Student: How does a nanobody grip an exposed strand whose backbone needs hydrogen bonds while the side chains around it mix aromatic rings with charges? The target is human FERM domain-containing protein 4A (FRMD4A).

Target sequence: RRCQVHLLDDRKLELLVQPKLLAKELLDLVASHFNLKEKEYFGIAFTDETGHLNWLQLDRRVLEHDFPKKSGPVVLYFCVRFYIESISYLKDNATIELFFLNAKSCIYKELIDVDSEVVFELASYILQEAKGDFSSNEVVRSDLKKLPALPTQALKEHPSLAYCEDRVIEHYKKLNGQTRGQAIVNYMSIVESLPTYGVHYYAVKDKQGIPWWLGLSYKGIFQYDYHDKVKPRKIFQWRQLENLYFREKKFSVEVHDPRRASVTRRTFGHSGIAVHTWYACPALIKSIWAMAISQHQFYLDRK

Starting nanobody: DVQLVESGGGLVQPGGSLRLSCAASGFTFSSYIVGWFRQAPGKEREFIGAISGSGGSTYYAVSEKGRFTISRDNSKNTLYLQMNSLRPEDTAVYYCAKSEFQYIYRLGRRVRSMDVWGQGTLVTVSS

Computed backbone of the complex, before any changes:
């Protein structure tokens, strides 16, 4: 079957995938193109028919996954799947550069909530990394047209493109002498501090039909008000969870409540356990289930 | 009406064996996790083990150490518990229970989220 693997540098790999090919073998092939040794942070994703991102399970065959029923090639994405607190924990420059490419894509696509002035500062590091030191206003204005540095929302919040460009130039002028590596580190330091960085968000509903965001990361499971992806309403650290459950349209976590457990432990039928359940279409629930297991396994490996 | 009815309890000597059955009705048996629990006098209800809706995955409490085997026959809507090498401390009321879910991923040691329970069957292990 024909497959297109979209890479983090805007390139595509065109492949004829055989029925026996494992997802791990496909990831290894893509990793070899980047000379990537630290493959554990990355995965291969696809968008299902409902528009939700799903990840290939590395121990399964690529063609056993439920791709959209379309003519044409299967579209796959090479992405960061497992985030870390800081790129300073990464051992190889190839890995750091892929994290940088991933972060730039997330900012440009407006997947990360970020203030406009921070966007302008981030754009200055993109220029420093790609072009070196500031030379002139005209060169910068030309370069900003070619680079995916300024997301549309940041541009809309201000009187003109020229205003935004001038803000970027002010930040960029301060970077004279920074190496490419220093620019990447500084860029990533800012992005890693953003509250929405590193969280996989899923649109779900509770039993009453009220919509929520469910966030999954190596830190745990987070429930957010639908209007506020930044500040979680509920936090479920992996250490607090006893079990995960799913069936069809529902996903649940079983939580050991230390306060309730210490009070109710001696009382029959009052165990100090709370269960939280969310609802979505079956395809999304399966995606949440798979991501939760993989994030918990990643958490255990980093302990 | 969702019902779970345990049977097969009774008096058995130490070292003996018993097989408990749980007859399920009023729901699609194969779509749900089912499991066994027990409660000795004066103690909390204790998880023994659970089995996925398909029967493909079984989960046991660490303390059971392979003496107990859980199985299900979805064609007969029946859950089983085979208990071997019984000890006096196995004396308890044994309950089967149903979850509202089909799949479980264990992060801790316990499974306590069950929505329907049977009435229980008494097992007495006495020398």
């Amino acid at each position: 079957r024909r497959c297109q693997v979209h890479l983090l540098d805007d390139r595509k790999l065109e492949l004829l995938v055989q029925p026996k090919l494992l997802a791990k073998e496909l990831l290894d092939l893509v990793a070899s193109h980047f000379n990537l040794k630290e493959k554990e942070y990355f995965g291969i994703a696809f968008t299902d028919e409902t528009g939700h991102l799903n990840w290939l399970q590395l121990d399964r065959r690529v063609l056993e996954h439920d791709f959209p029923k379309k003519s044409g090639p299967v579209v796959l994405y090479f992405c960061v799947r497992f985030y870390i607190e800081s790129i300073s924990y990464l051992k190889d420059n190839a890995t750091i550069e892929l994290f940088f490419l991933n972060a730039k894509s997330c900012i440009y696509k407006e997947l990360i909530d970020v203030d406009s002035e921070v966007v302008f500062e981030l754009a200055s590091y993109i220029l420093q990394e790609a072009k070196g030191d500031f030379s002139s206003n005209e060169v910068v204005r030309s370069d900003l047209k070619k680079l995916p540095a300024l997301p549309t929302q940041a541009l809309k919040e201000h009187p003109s493109l020229a205003y935004c460009e001038d803000r970027v130039i002010e930040h960029y002028k301060k970077l004279n002498g920074q190496t490419r590596g220093q620019a990447i580190v500084n860029y990533m330091s800012i992005v890693e501090s953003l509250p929405t960085y590193g969280v996989h968000y899923y649109a779900v509903k509770d039993k009453q039909g009220i919509p929520w965001w469910l966030g999954l990361s190596y830190k745990g499971i987070f429930q957010y008000d639908y209007h506020d992806k930044v500040k979680p309403r509920k936090i479920f650290q992996w250490r607090q969870l006893e079990n995960l459950y799913f069936r069809e349209k529902k996903f649940s976590v079983e939580v050991h409540d230390p306060r309730r457990a210490s009070v109710t432990r001696r009382t029959f039928g009052h165990s100090g356990i709370a269960v939280h359940t969310w609802y979505a279409c079956p395809a999304l629930i399966k995606s949440i289930w798979a991501m939760a297991i993989s994030q918990h396994q990643f958490y255990l490996d980093r302990k | 009406d969702v019902q779970l009815v345990e049977s097969g309890g009774g008096l058995v000597q130490p070292g003996g064996s018993l097989r408990l059955s749980c007859a399920a009705s009023g729901f699609t048996f194969s779509s749900y996790i089912v499991g066994w629990f027990r409660q000795a006098p004066g103690k909390e209800r204790e998880f023994i083990g659970a089995i996925s809706g398909s029967g493909g995955s079984t989960y046991y409490a660490v303390s059971e150490k392979g003496r107990f085997t859980i199985s299900r026959d979805n064609s007969k809507n029946t859950l089983y518990l085979q208990m071997n090498s019984l000890r006096p401390e196995d004396t308890a009321v044994y309950y089967c229970a149903k979850s509202e879910f089909q799949y479980i991923y264990r992060l801790g040691r316990r499974v306590r989220s069950m929505d329907v329970w049977g009435q229980g069957t008494l097992v007495t292990v006495s020398s």

Tutor: The binder's CDR3 loop pairs with that backbone and spreads its side chains over neighbouring strands and helices. All structures and outcomes here are computed predictions, not measurements. Numbering is sequential along each chain and follows no antibody scheme.

Student: In CDR3, binder Tyr103 pairs with the backbone of target Phe246 and rests against Phe246 and Trp289. What does Tyr103 to Met do?

Tutor: The modelled interface deteriorates. Met keeps those contacts, so the cause may lie in shifts elsewhere, such as binder Ile33 leaving target Tyr245.

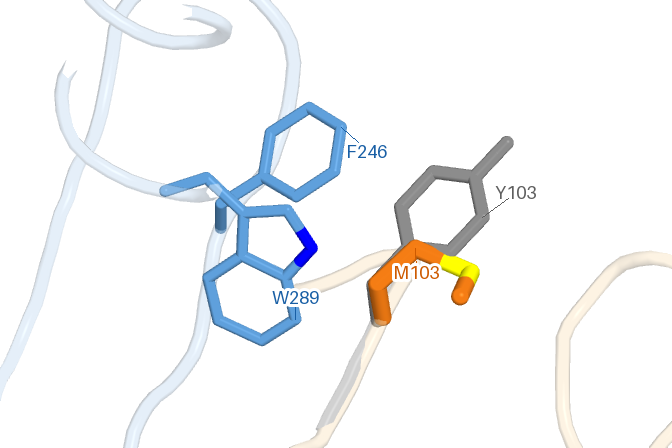
Tyr103 to Met, with the old side chain gray, the new one orange, and target Phe246 and Trp289 blue. The close-ups each come from a single predicted structure, whose polar contacts are dashed; the text goes by what most predictions agree on, which may be fewer bonds.

Student: Binder Leu107 nestles among target Trp238, Leu241, Glu242, Asn243, Leu244 and His296, and pairs with Glu242's backbone. What about Leu107 to Asn?

Tutor: The interface deteriorates sharply, and the binder cannot be placed with confidence. A polar amide probably suits this largely hydrophobic pocket poorly.

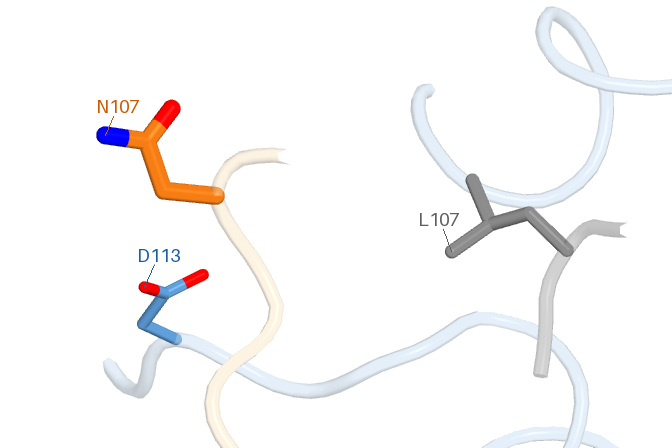
Leu107 to Asn near target Asp113, with the old binder overlaid on the new pose.

Student: Back beside target Phe246 and Trp289, how does Tyr103 to Asp fare?

Tutor: This variant's modelled interface deteriorates, and its pose is uncertain. Asp may be too short to cover the rings, bringing charge close to them instead.

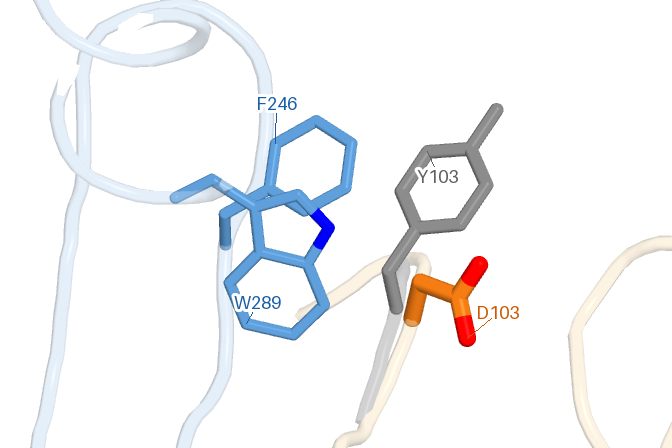
Tyr103 to Asp, with target Phe246 and Trp289.

Student: And Tyr103 to Glu, against the same rings?

Tutor: The modelled interface improves slightly, making this the current lead. Glu retains the old contacts, and binder Ser113 gains a side-chain hydrogen bond to target Glu254. Perhaps Glu combines reach that Asp lacks with a polar tip that Met lacks, though the contacts don't settle it.

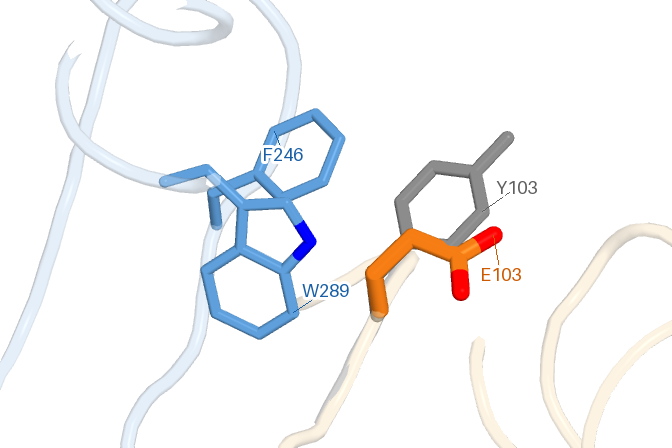
Tyr103 to Glu, with target Phe246 and Trp289.

Student: Binder Tyr105 pairs with target Leu244's backbone, touches Leu244, Trp289, Ile293 and His296, and hydrogen-bonds to His296 and Gln297. What follows from Tyr105 to Lys?

Tutor: A large deterioration, with no reliable pose. A flexible, charged chain presumably cannot replace a ring that fills a hydrophobic groove and positions a hydroxyl.

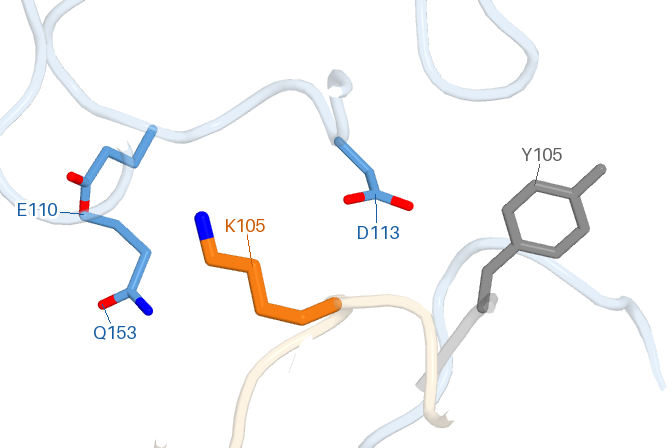
Tyr105 to Lys near target Glu110, Asp113 and Gln153, with the old binder overlaid on the new pose.

Student: Binder Ser113 touches target Tyr245 and hydrogen-bonds to Glu254. What about Ser113 to His?

Tutor: The modelled interface is essentially unchanged, so the current lead stays. His keeps Tyr245 and reaches target Val275 but gives up the hydrogen bond, possibly an even trade.

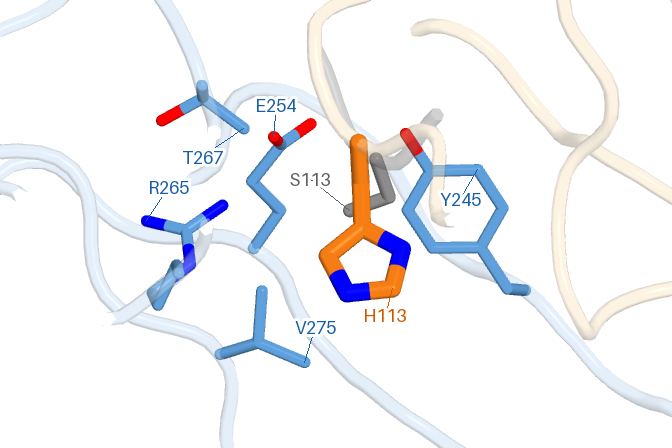
Ser113 to His, with target residues including Tyr245, Glu254 and Val275.

Student: And Ser113 to Arg, replacing that same serine?

Tutor: The modelled interface improves greatly, and this becomes the current lead, with Glu103 retained. Arg lies along target Tyr245, Glu254 and Val275 and hydrogen-bonds to Ser252, while binder Arg112 gains a salt bridge to target Glu242. Its length probably allows both broad packing and a polar bond, where Ser and His each manage one.

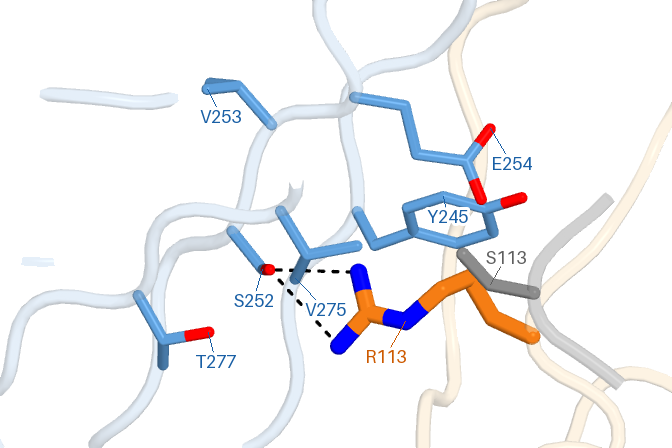
Ser113 to Arg, with target residues including Tyr245, Ser252, Glu254 and Val275.

Student: Binder Val111 only grazes target Asn243 and Tyr245. How does Val111 to Leu do?

Tutor: The interface deteriorates markedly. Leu settles against Tyr245, but the Arg112 bridge to target Glu242 and the Arg113 bond to target Ser252 disappear, as does binder Tyr32's hydrogen bond to target Arg247. The extra bulk may displace the loop.

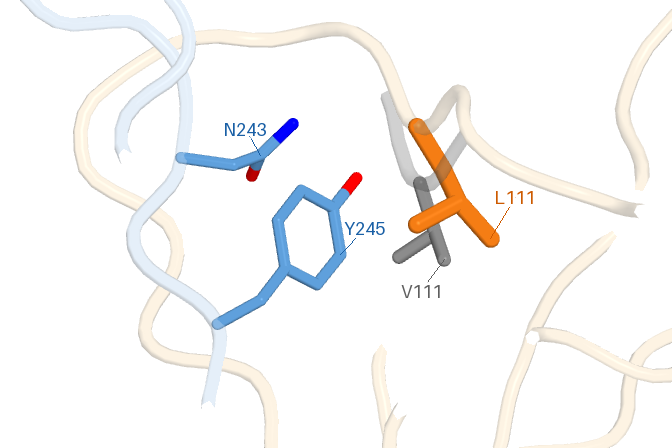
Val111 to Leu, with target Asn243 and Tyr245.

Student: Binder Phe101 sits against target Tyr245, Phe246, Lys250 and Ser252. What happens with Phe101 to Leu?

Tutor: The modelled interface deteriorates severely, leaving no trustworthy pose. Hydrophobicity alone seems insufficient without the flat ring.

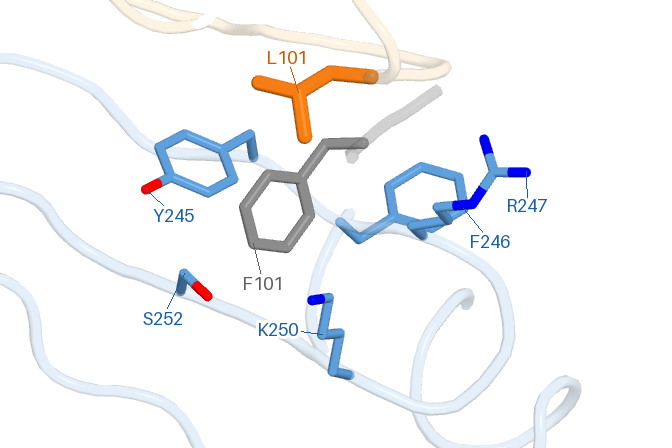
Phe101 to Leu, with target Tyr245, Phe246, Arg247, Lys250 and Ser252.

Student: What about Phe101 to Ser, in that same niche?

Tutor: Again the deterioration is large and the placement doubtful. Ser probably leaves most of the ring's space empty.

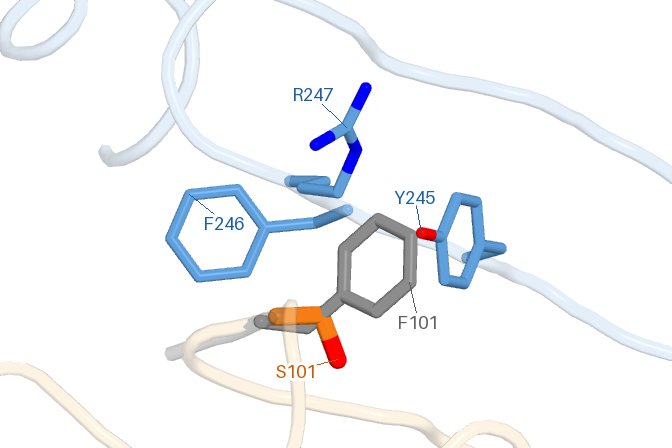
Phe101 to Ser near target Tyr245, Phe246 and Arg247, with the old binder overlaid on the new pose.

Student: And Phe101 to Tyr?

Tutor: A slight improvement in the modelled interface carries this edit into the current lead. Tyr preserves the ring's contacts and hydrogen-bonds to target Ser252, while binder Arg113 loses its own bond there. That exchange may explain why the gain is small.

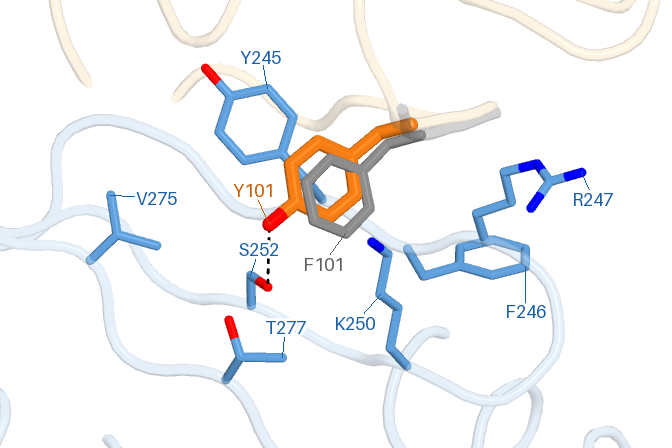
Phe101 to Tyr, with target residues including Tyr245, Phe246, Lys250 and Ser252.

Student: Binder Gly108 bonds backbone to backbone with target Glu242. What does Gly108 to Gln do?

Tutor: The interface deteriorates greatly. Gln keeps that bond, leans on Glu242 and hydrogen-bonds to target Leu241's backbone, although binder Ile33 leaves target Tyr245. These contacts hardly explain the drop; the turn may need glycine's flexibility.

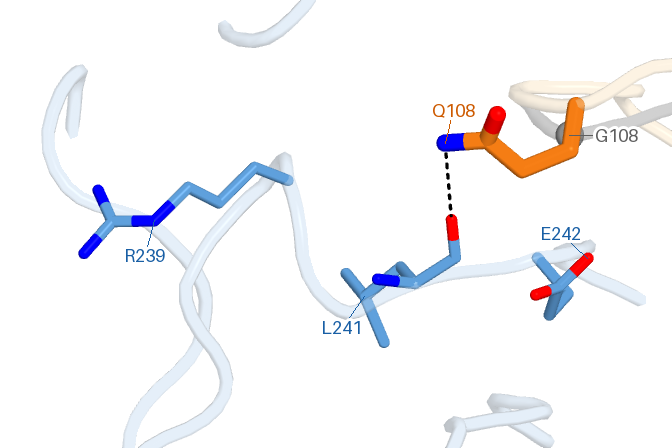
Gly108 to Gln, with target Arg239, Leu241 and Glu242.

Student: Binder Arg110 hydrogen-bonds through its backbone to target Asn243. How about Arg110 to Tyr?

Tutor: There is a steep deterioration. Tyr meets target Tyr245, but the backbone bond goes, and binder Tyr101 loses contact with target Phe246 and Lys250. Accommodating the new ring may pull the loop out of position.

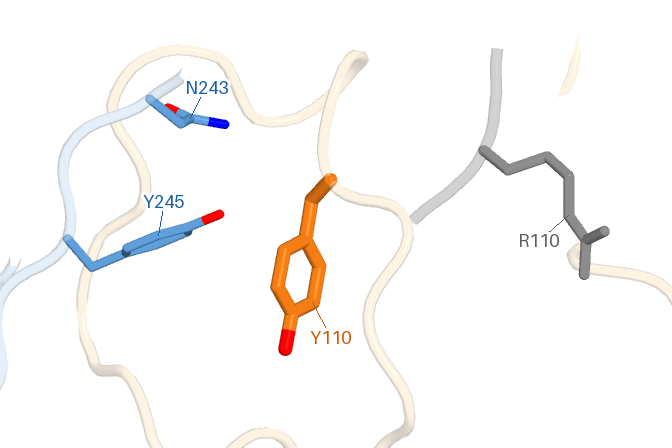
Arg110 to Tyr near target Asn243 and Tyr245, with the old binder overlaid on the new pose.

Student: Binder Arg109 just brushes target Glu242. What comes of Arg109 to His?

Tutor: The modelled interface deteriorates. His bonds through its backbone to Glu242, and target Arg247 swaps a hydrogen bond with binder Tyr32 for one with binder Ser31's backbone. Losing positive charge near Glu242 may be the cost.

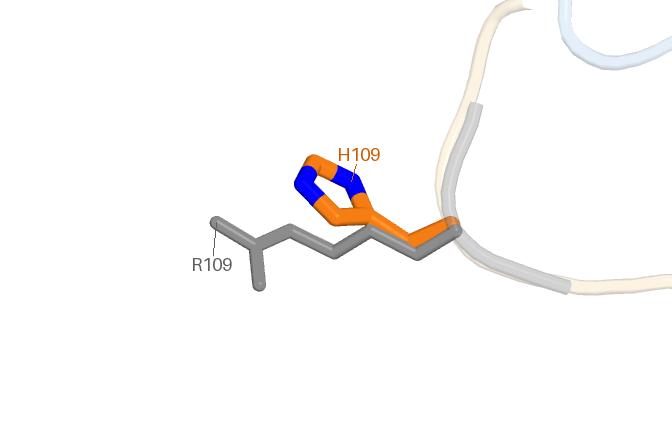
Close-up of Arg109 to His.

Student: Which design is best overall?

Tutor: The one combining Tyr103 to Glu, Ser113 to Arg and Phe101 to Tyr. Its interface is confidently predicted and far better than the starting one.

Final sequence: DVQLVESGGGLVQPGGSLRLSCAASGFTFSSYIVGWFRQAPGKEREFIGAISGSGGSTYYAVSEKGRFTISRDNSKNTLYLQMNSLRPEDTAVYYCAKSEYQEIYRLGRRVRRMDVWGQGTLVTVSS

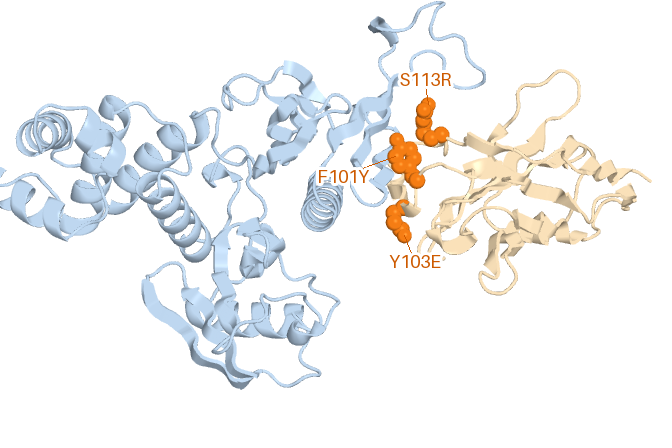
The final complex, with the target pale blue, the binder pale orange and the changed side chains as orange spheres.

Student: So what does this target want from a binder?

Tutor: The predictions favor a CDR3 that pairs with the backbone of target Glu242, Leu244 and Phe246. On the binder, they favor an aromatic ring at 101, Tyr at 105 against the helix, Leu at 107 in the hydrophobic pocket, and Arg at 113 reaching across target Tyr245 and Glu254. Glu is narrowly preferred at 103, while binder Glu100 and Arg112 supply salt bridges.

They disfavor removing the ring at 101, putting Lys at 105 or Asn at 107, and using Met or Asp at 103. They also favor leaving binder Gly108 through Val111 alone: every edit tried there worsens the modelled interface, even when it adds contacts.